Biochemist: The target is a phosphotransferase from Dyella: MLALPQQIEAKQLYALIPHQGPMMLLDRVEAWDGAKIVCSATSHLDEHNPLKVNGRLSYIHVIEYGAQAAAIHLAINAVDTKTPMVGHKKLAPVATAYLAVTRNFSFEEGYLDAHPDTRLMLTSEVVLVGPRIYQYRVNGTINGKTVAEGTISLVTDDIED
The starting design is a 92-residue minibinder: MDRYFTRILEILRRYYKAKGIKKLESLTLIFGPGVESDELRAILEDESMSEEDRRELRKIIEEVARESPEPFTLAILMEFPNGNVDLDFRVR

Predicted structure:
Amino acid sequence: MLALPQQIEAKQLYALIPHQGPMMLLDRVEAWDGAKIVCSATSHLDEHNPLKVNGRLSYIHVIEYGAQAAAIHLAINAVDTKTPMVGHKKLAPVATAYLAVTRNFSFEEGYLDAHPDTRLMLTSEVVLVGPRIYQYRVNGTINGKTVAEGTISLVTDDIED
Amino acid sequence: MDRYFTRILEILRRYYKAKGIKKLESLTLIFGPGVESDELRAILEDESMSEEDRRELRKIIEEVARESPEPFTLAILMEFPNGNVDLDFRVR
């Protein structure tokens, strides 16, 4: 199988998950291993970000950014045989991961788009692996300060026997 | 994972804050083509929702009905006054 480098432009990885066009929120993978992925983004500065509500991009949207980072992490582990998460072979070609649950998200009132010239950093770390479900701890930071964090669960079709 | 979930959550969070809900609340909403939910209708008709958010939520409902091949269920558990949000989101 193709081994992936430790730093990957997200455009290559969005070929593995179903997000297209403006919903390609992440710029690149900065680092990853079998348990964790770190991604970065500048789309919070994009005037046409599709997640905006009434022209603003609340910190709550870290949930979706973190979910995309987690989905990429699942896709990477499905491809990279050196560090397989649980050996889920079906994830990459036809599998999709759906955000099913969020838990205990903590954030102050604020807006991602209020931080010009910054990079939004996403860390998504596996906390539970099940037959059809993956739980990730998500943390979003700007300039080293957490703006939102919490737990998400993704469900995969590739194991929906 | 789609452009609807966290937009809906943001609007609902503001709505429940405006209503002054102060304890654990749960909410189940169904979105999709041809779907009419009593809970969603009640929210859209509630005067506690700002006109700006009501307009945005109607827009999202139409986007989902146009773009989604299947209905989906959004189950939300909200804890107030702390502002924490627990959410169970499933595709039917």
How does it sit?

Structural biologist: The binder's first helix lies across target residues V53, I60 and H61, with its N-terminus near H19 and its far end by F107 and E109. Its third helix reaches target N54, and its third strand meets L99. All structures and outcomes here are computed predictions, so none should be taken as a measurement.

Biochemist: With that as the baseline, what does M1→Y + R14→T do?

Structural biologist: It makes a far poorer predicted binder, with no reliable pose. Binder M1 nestles among target H19, A67, A71, A97 and Y98, where a rigid ring may fit badly. R14 only grazes the target, but its edit cannot be excluded as the cause.

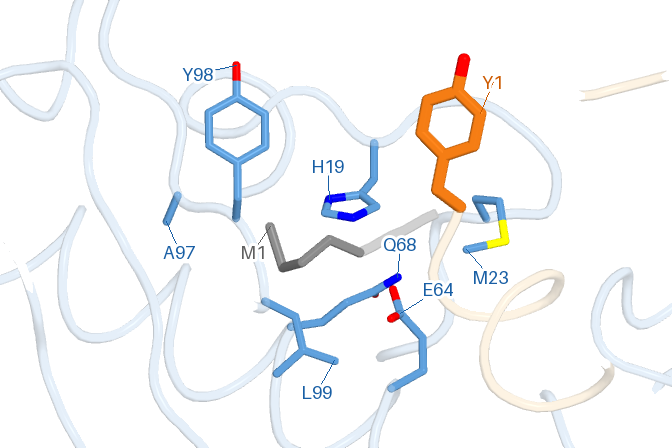
M1→Y overlaid on the earlier pose near target H19, E64 and Y98, with the old side chain gray, the new orange and target residues blue. These views use one predicted model apiece and draw its polar contacts as dashes; the text goes by what most predictions agree on, which may be fewer bonds.

Biochemist: And R3→H + L9→E?

Structural biologist: By the score it is far inferior, and its placement is uncertain. Binder R3 rests on target M23 and P50, and L9 on I60. Putting a charge against that isoleucine is plausibly costly.

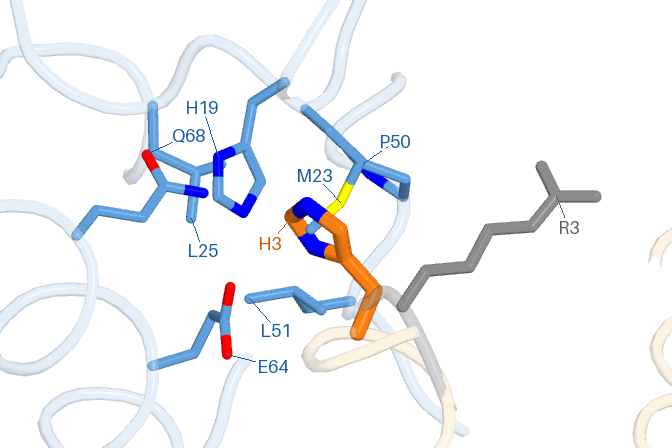
R3→H overlaid on the earlier pose near target M23 and P50.

Biochemist: What about E10→T + V85→D?

Structural biologist: This is a much poorer predicted binder, without a dependable pose. Binder E10 hydrogen-bonds to target H61, which threonine may not manage, and V85 lies near F105, an unfriendly neighbor for a carboxylate.

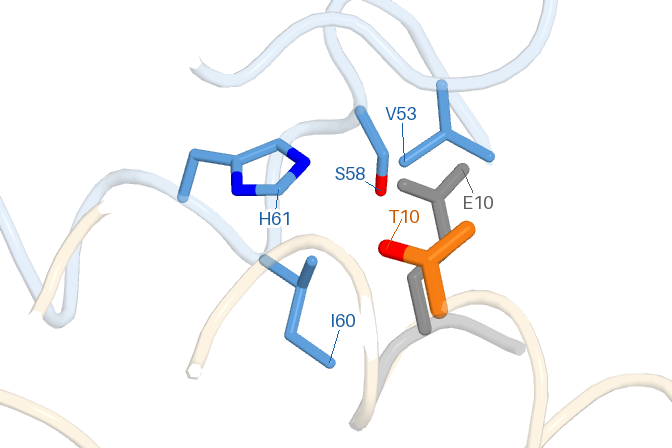
E10→T overlaid on the earlier pose near target V53, I60 and H61.

Biochemist: How does N84→M + V85→N fare?

Structural biologist: It is far inferior by the score and finds no convincing position. Binder N84 has no lasting target contact and V85 only brushes N104 and F105, so contacts explain little. Losing valine's preference for strands might matter.

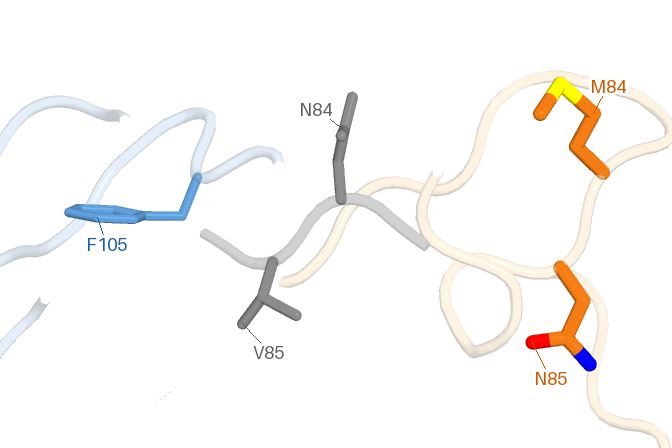
N84→M + V85→N overlaid on the earlier pose near target F105.

Biochemist: R3→Y + E56→L?

Structural biologist: Again a far poorer predicted binder, with no trustworthy pose. Tyrosine replaces the binder's flexible arginine against target M23 and P50, while leucine removes a charge at the fringe of the K52–N54 loop. Either could be responsible.

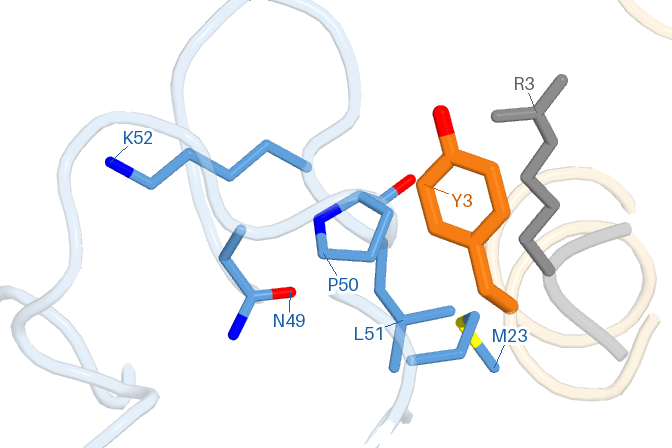
R3→Y overlaid on the earlier pose near target M23 and P50.

Biochemist: What happens with R7→F + F89→R?

Structural biologist: The mutant is greatly inferior by the score and cannot be placed reliably. Binder R7 lies on target L51 and V53, and F89 on L99. Arginine may suit that leucine poorly, and phenylalanine's side chain offers the loop no hydrogen bonds.

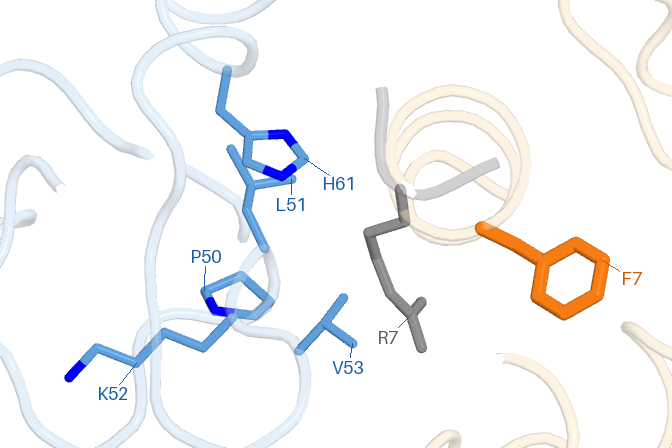
R7→F near target L51, K52 and V53.

Biochemist: And R7→Q + L87→M?

Structural biologist: That is a better predicted binder and becomes the baseline. Binder Q7 keeps arginine's packing and adds hydrogen bonds to the backbone of target P50, L51 and K52, a natural job for an amide. M87 settles against target T102, which leucine only grazed. Both may contribute, although binder M1 loses its bonds to target H19 and E64, and D2 now lies near the like-charged E64.

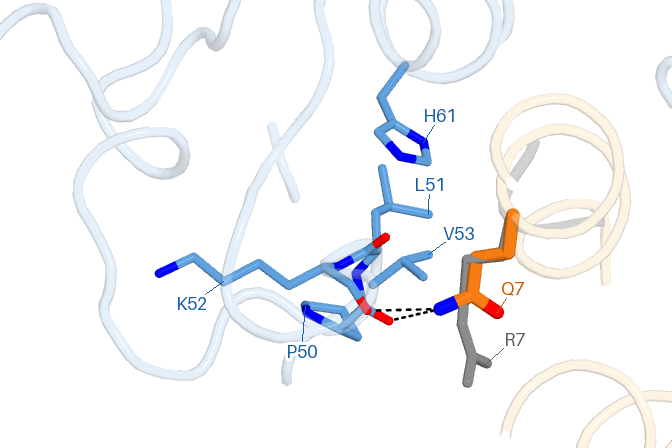
R7→Q beside target P50, L51, K52 and V53.

Biochemist: What does K17→S + E52→R give?

Structural biologist: A poorer predicted binder, so the baseline stands. Binder R52 gains hydrogen bonds to target N54, but S17 gives up lysine's salt bridge to E109, and F5 leaves target L99. The losses apparently outweigh the gain.

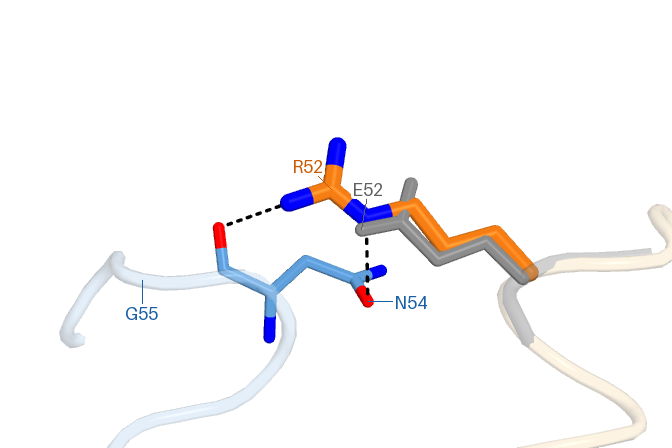
E52→R near target N54 and G55.

Biochemist: How about E10→R + N82→I?

Structural biologist: By the score it is much inferior, with no credible pose. A long cation replaces the binder's acidic partner for target H61. Binder N82 only skims target F107, though isoleucine could disturb its loop.

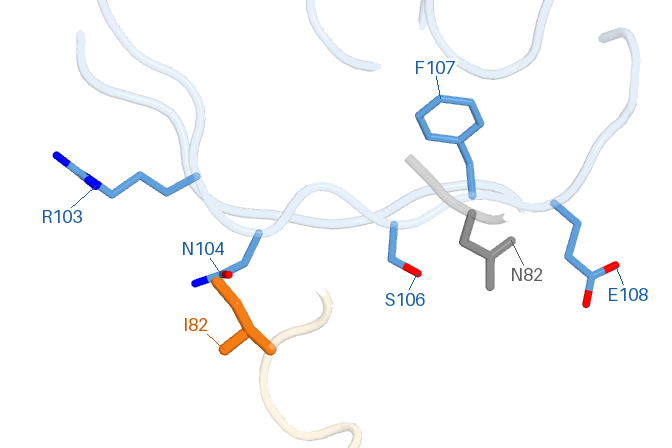
N82→I overlaid on the earlier pose near target S106 and F107.

Biochemist: Q7→D + R13→Q?

Structural biologist: This makes a far poorer predicted binder of uncertain placement. Unlike binder Q7, aspartate cannot donate side-chain hydrogen bonds to the target loop's carbonyls. The other edit removes the arginine that lies on target F107 and pairs with E109.

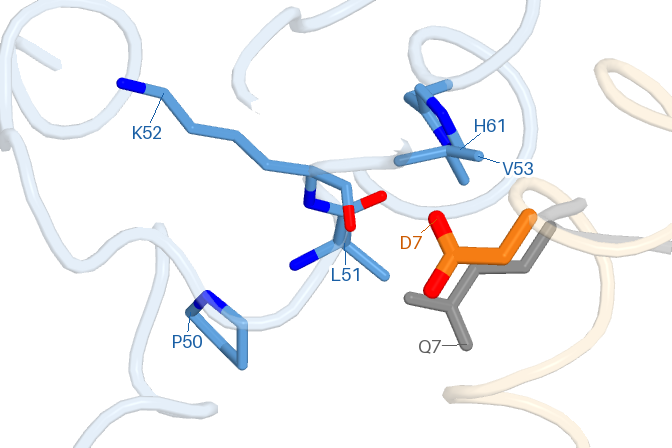
Q7→D overlaid on the earlier pose near target P50, L51 and K52.

Biochemist: What about E10→M + F89→I?

Structural biologist: It is far inferior by the score, and no pose is convincing. Methionine lacks the carboxylate binder E10 offers target H61, and isoleucine replaces the ring now resting on target A100. Their effects cannot be separated.

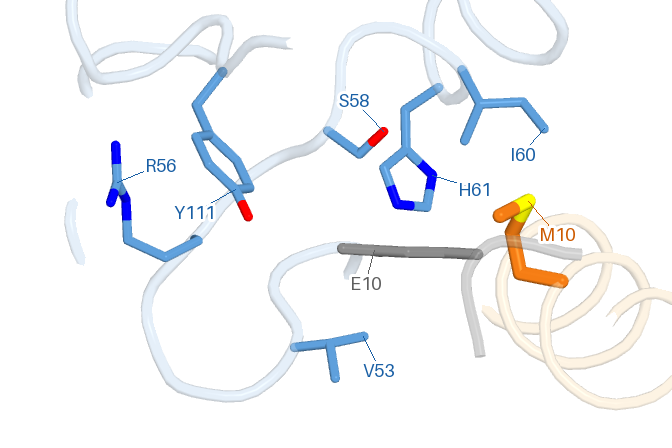
E10→M near target V53, I60 and H61.

Biochemist: And G83→N + N84→T?

Structural biologist: The mutant is superior by the score and is the new baseline. Where glycine made only glancing contact, binder N83 pairs backbones with target F107 and hydrogen-bonds to E109. T84 rests on target S106, whereas asparagine met N104. Binder M87 gains target L99 as F5 loses it. Together, the edits may steady the binder's strand along the target's.

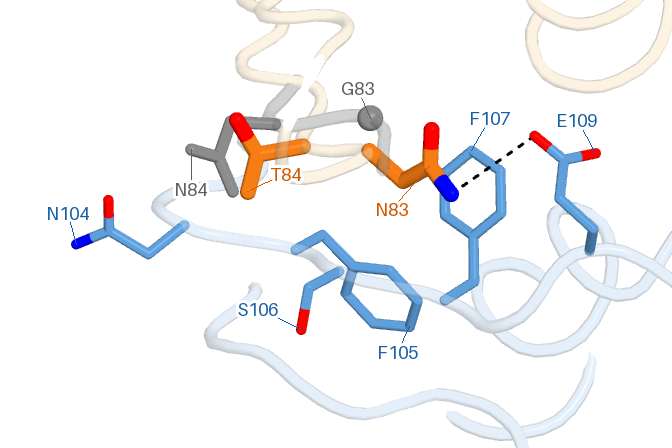
G83→N + N84→T alongside target S106, F107 and E109.

Biochemist: How does Q7→E + D86→L do?

Structural biologist: It is a much poorer predicted binder, lacking a reliable pose. Glutamate keeps binder Q7's shape but loses its donor group. Leucine removes D86's charge beside target R103 and its hydrogen bond to the N104 backbone. Both are plausible costs.

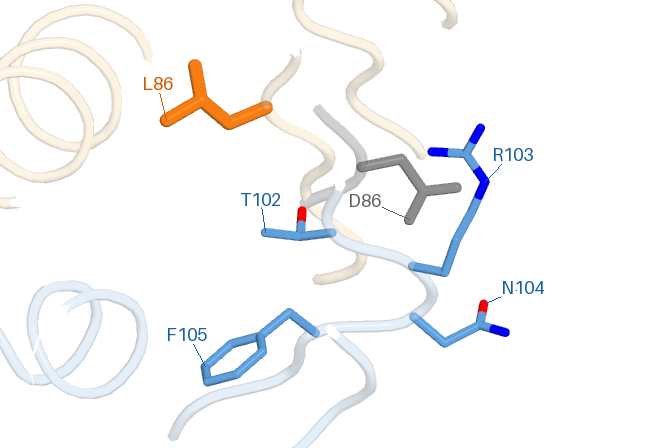
D86→L overlaid on the earlier pose near target R103 and N104.

Biochemist: V85→E + D86→E?

Structural biologist: Far inferior by the score, and the binder shifts. Its V85 lies on target F107 and pairs backbones with F105, but neither glutamate holds a target contact, and N83, T84 and M87 lose contacts too. A charge at the hydrophobic valine site may unseat the strand, though lengthening D86 could also matter.

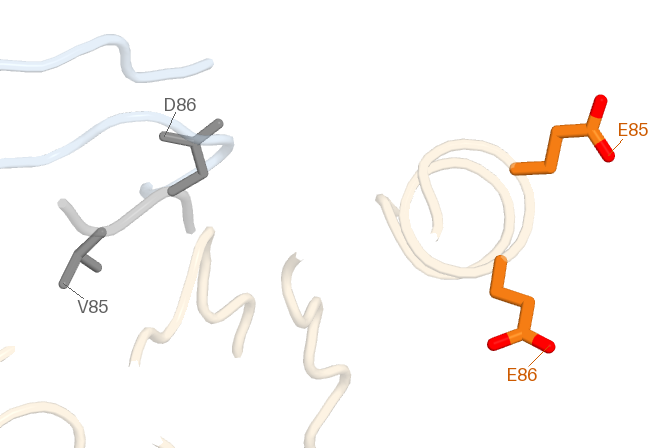
V85→E + D86→E with the old binder overlaid on the new pose, and no target residue close enough to draw.

Biochemist: What does E10→D + E79→N do?

Structural biologist: It yields a better predicted binder, which becomes the baseline. Binder D10 keeps the hydrogen bond to target H61 and packs against V53, I60 and H61, so the shorter acid may fit more snugly. Binder E56 also gains target V53, and T84 gains F105. Position 79 has no lasting target contact either way, but an indirect effect remains possible.

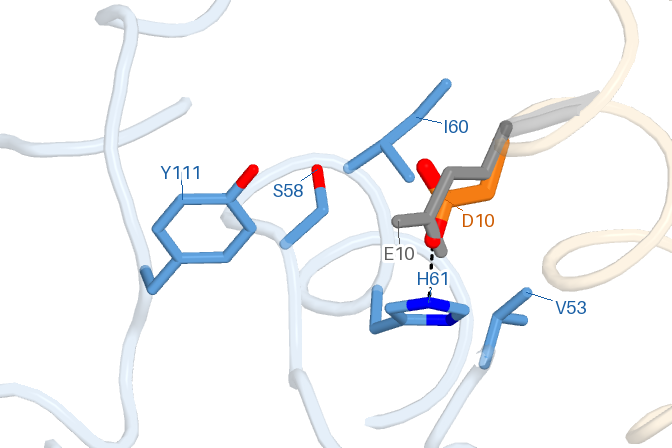
E10→D among target V53, I60 and H61.

Biochemist: And R13→Y + V91→P?

Structural biologist: Superior by the score, so both edits are carried forward. Binder Y13 gives up arginine's salt bridge to target E109 but stays on F107, perhaps benefiting from ring-to-ring packing. P91 merely brushes target Y98. Binder K17 now packs against E109 and D88 forms a salt bridge with R103, while N83 and M87 each lose a hydrogen bond. Neither edit can take sole credit.

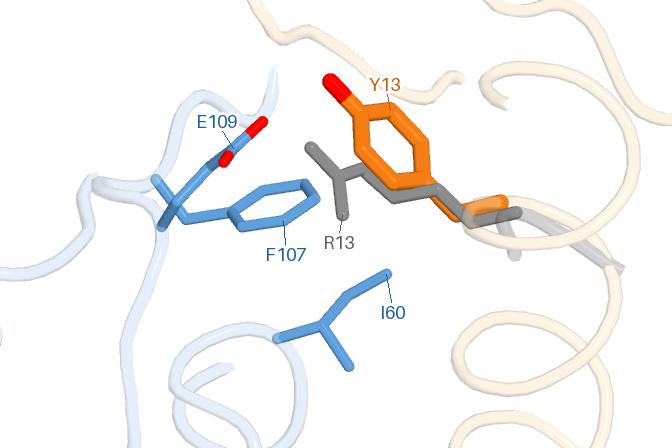
R13→Y near target I60, F107 and E109.

Biochemist: How about Y13→F + V85→L?

Structural biologist: It is a comparable predicted binder, and the baseline stays. Binder F13 adds packing on target I60 and L85 on F105, while D10 loses I60 and K17 its packing on E109. This patch seems to tolerate hydrophobic swaps.

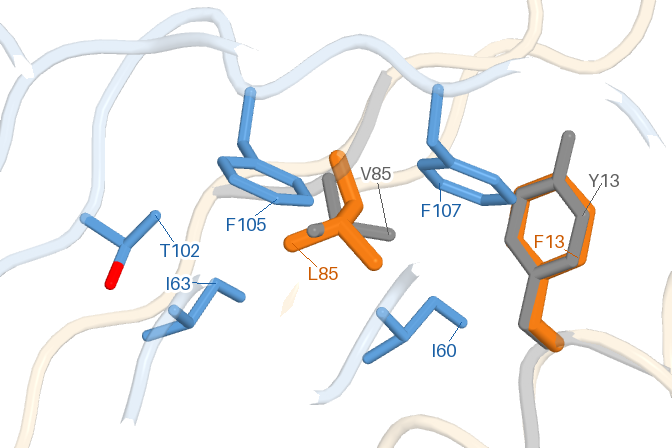
Y13→F + V85→L near target I60, F105 and F107.

Biochemist: I11→V + N83→H?

Structural biologist: By the score it is about level, so neither edit is kept. The smaller binder V11 largely lets go of target V53. H83 retains the backbone pairing with target F107, which needs no particular side-chain group, and packs on E109 in place of K17.

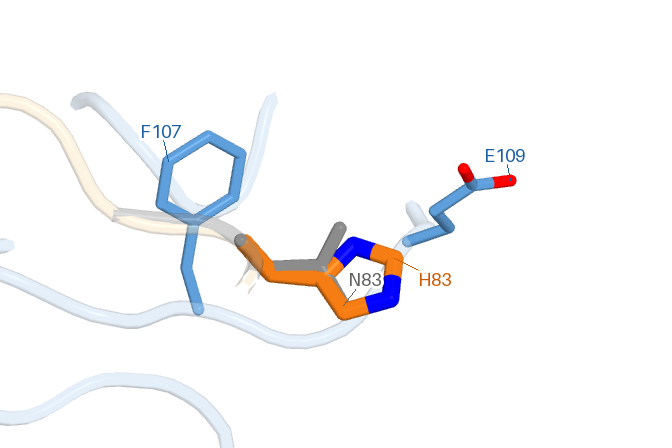
N83→H near target F107 and E109.

Biochemist: Which design is best overall?

Structural biologist: The one carrying R7→Q + E10→D + R13→Y + E79→N + G83→N + N84→T + L87→M + V91→P. It is a far better predicted binder than the start, with a confidently modelled interface.

Its sequence is: MDRYFTQILDILYRYYKAKGIKKLESLTLIFGPGVESDELRAILEDESMSEEDRRELRKIIEEVARESPEPFTLAILMNFPNNTVDMDFRPR

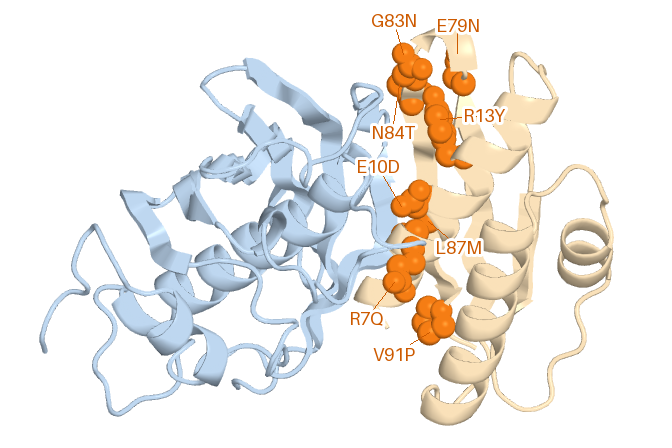
The final complex, with the target pale blue, the binder pale orange and side chains that differ from the start as orange spheres.

Biochemist: So what does this target want?

Structural biologist: The predictions favor a helix and a strand working together, although paired edits make each position's role an inference. On the binder's helix, they favor an amide at 7 for the target's P50–K52 backbone, a short acid at 10 for H61, an aromatic ring at 13 for F107 and lysine at 17 for E109.

The binder's strand, from 83 to 89, should pair backbones with target F107, F105, T102 and A100. The favored side chains are asparagine or histidine at 83, threonine at 84, valine or leucine at 85 against I60 and F107, aspartates at 86 and 88 by R103, methionine at 87 on L99, and phenylalanine at 89 on Y98 and A100.

The predictions argue against acids at binder positions 7 and 9, polar or charged residues at 85, and giving up the acid at 10, the aspartate at 86 or the ring at 89.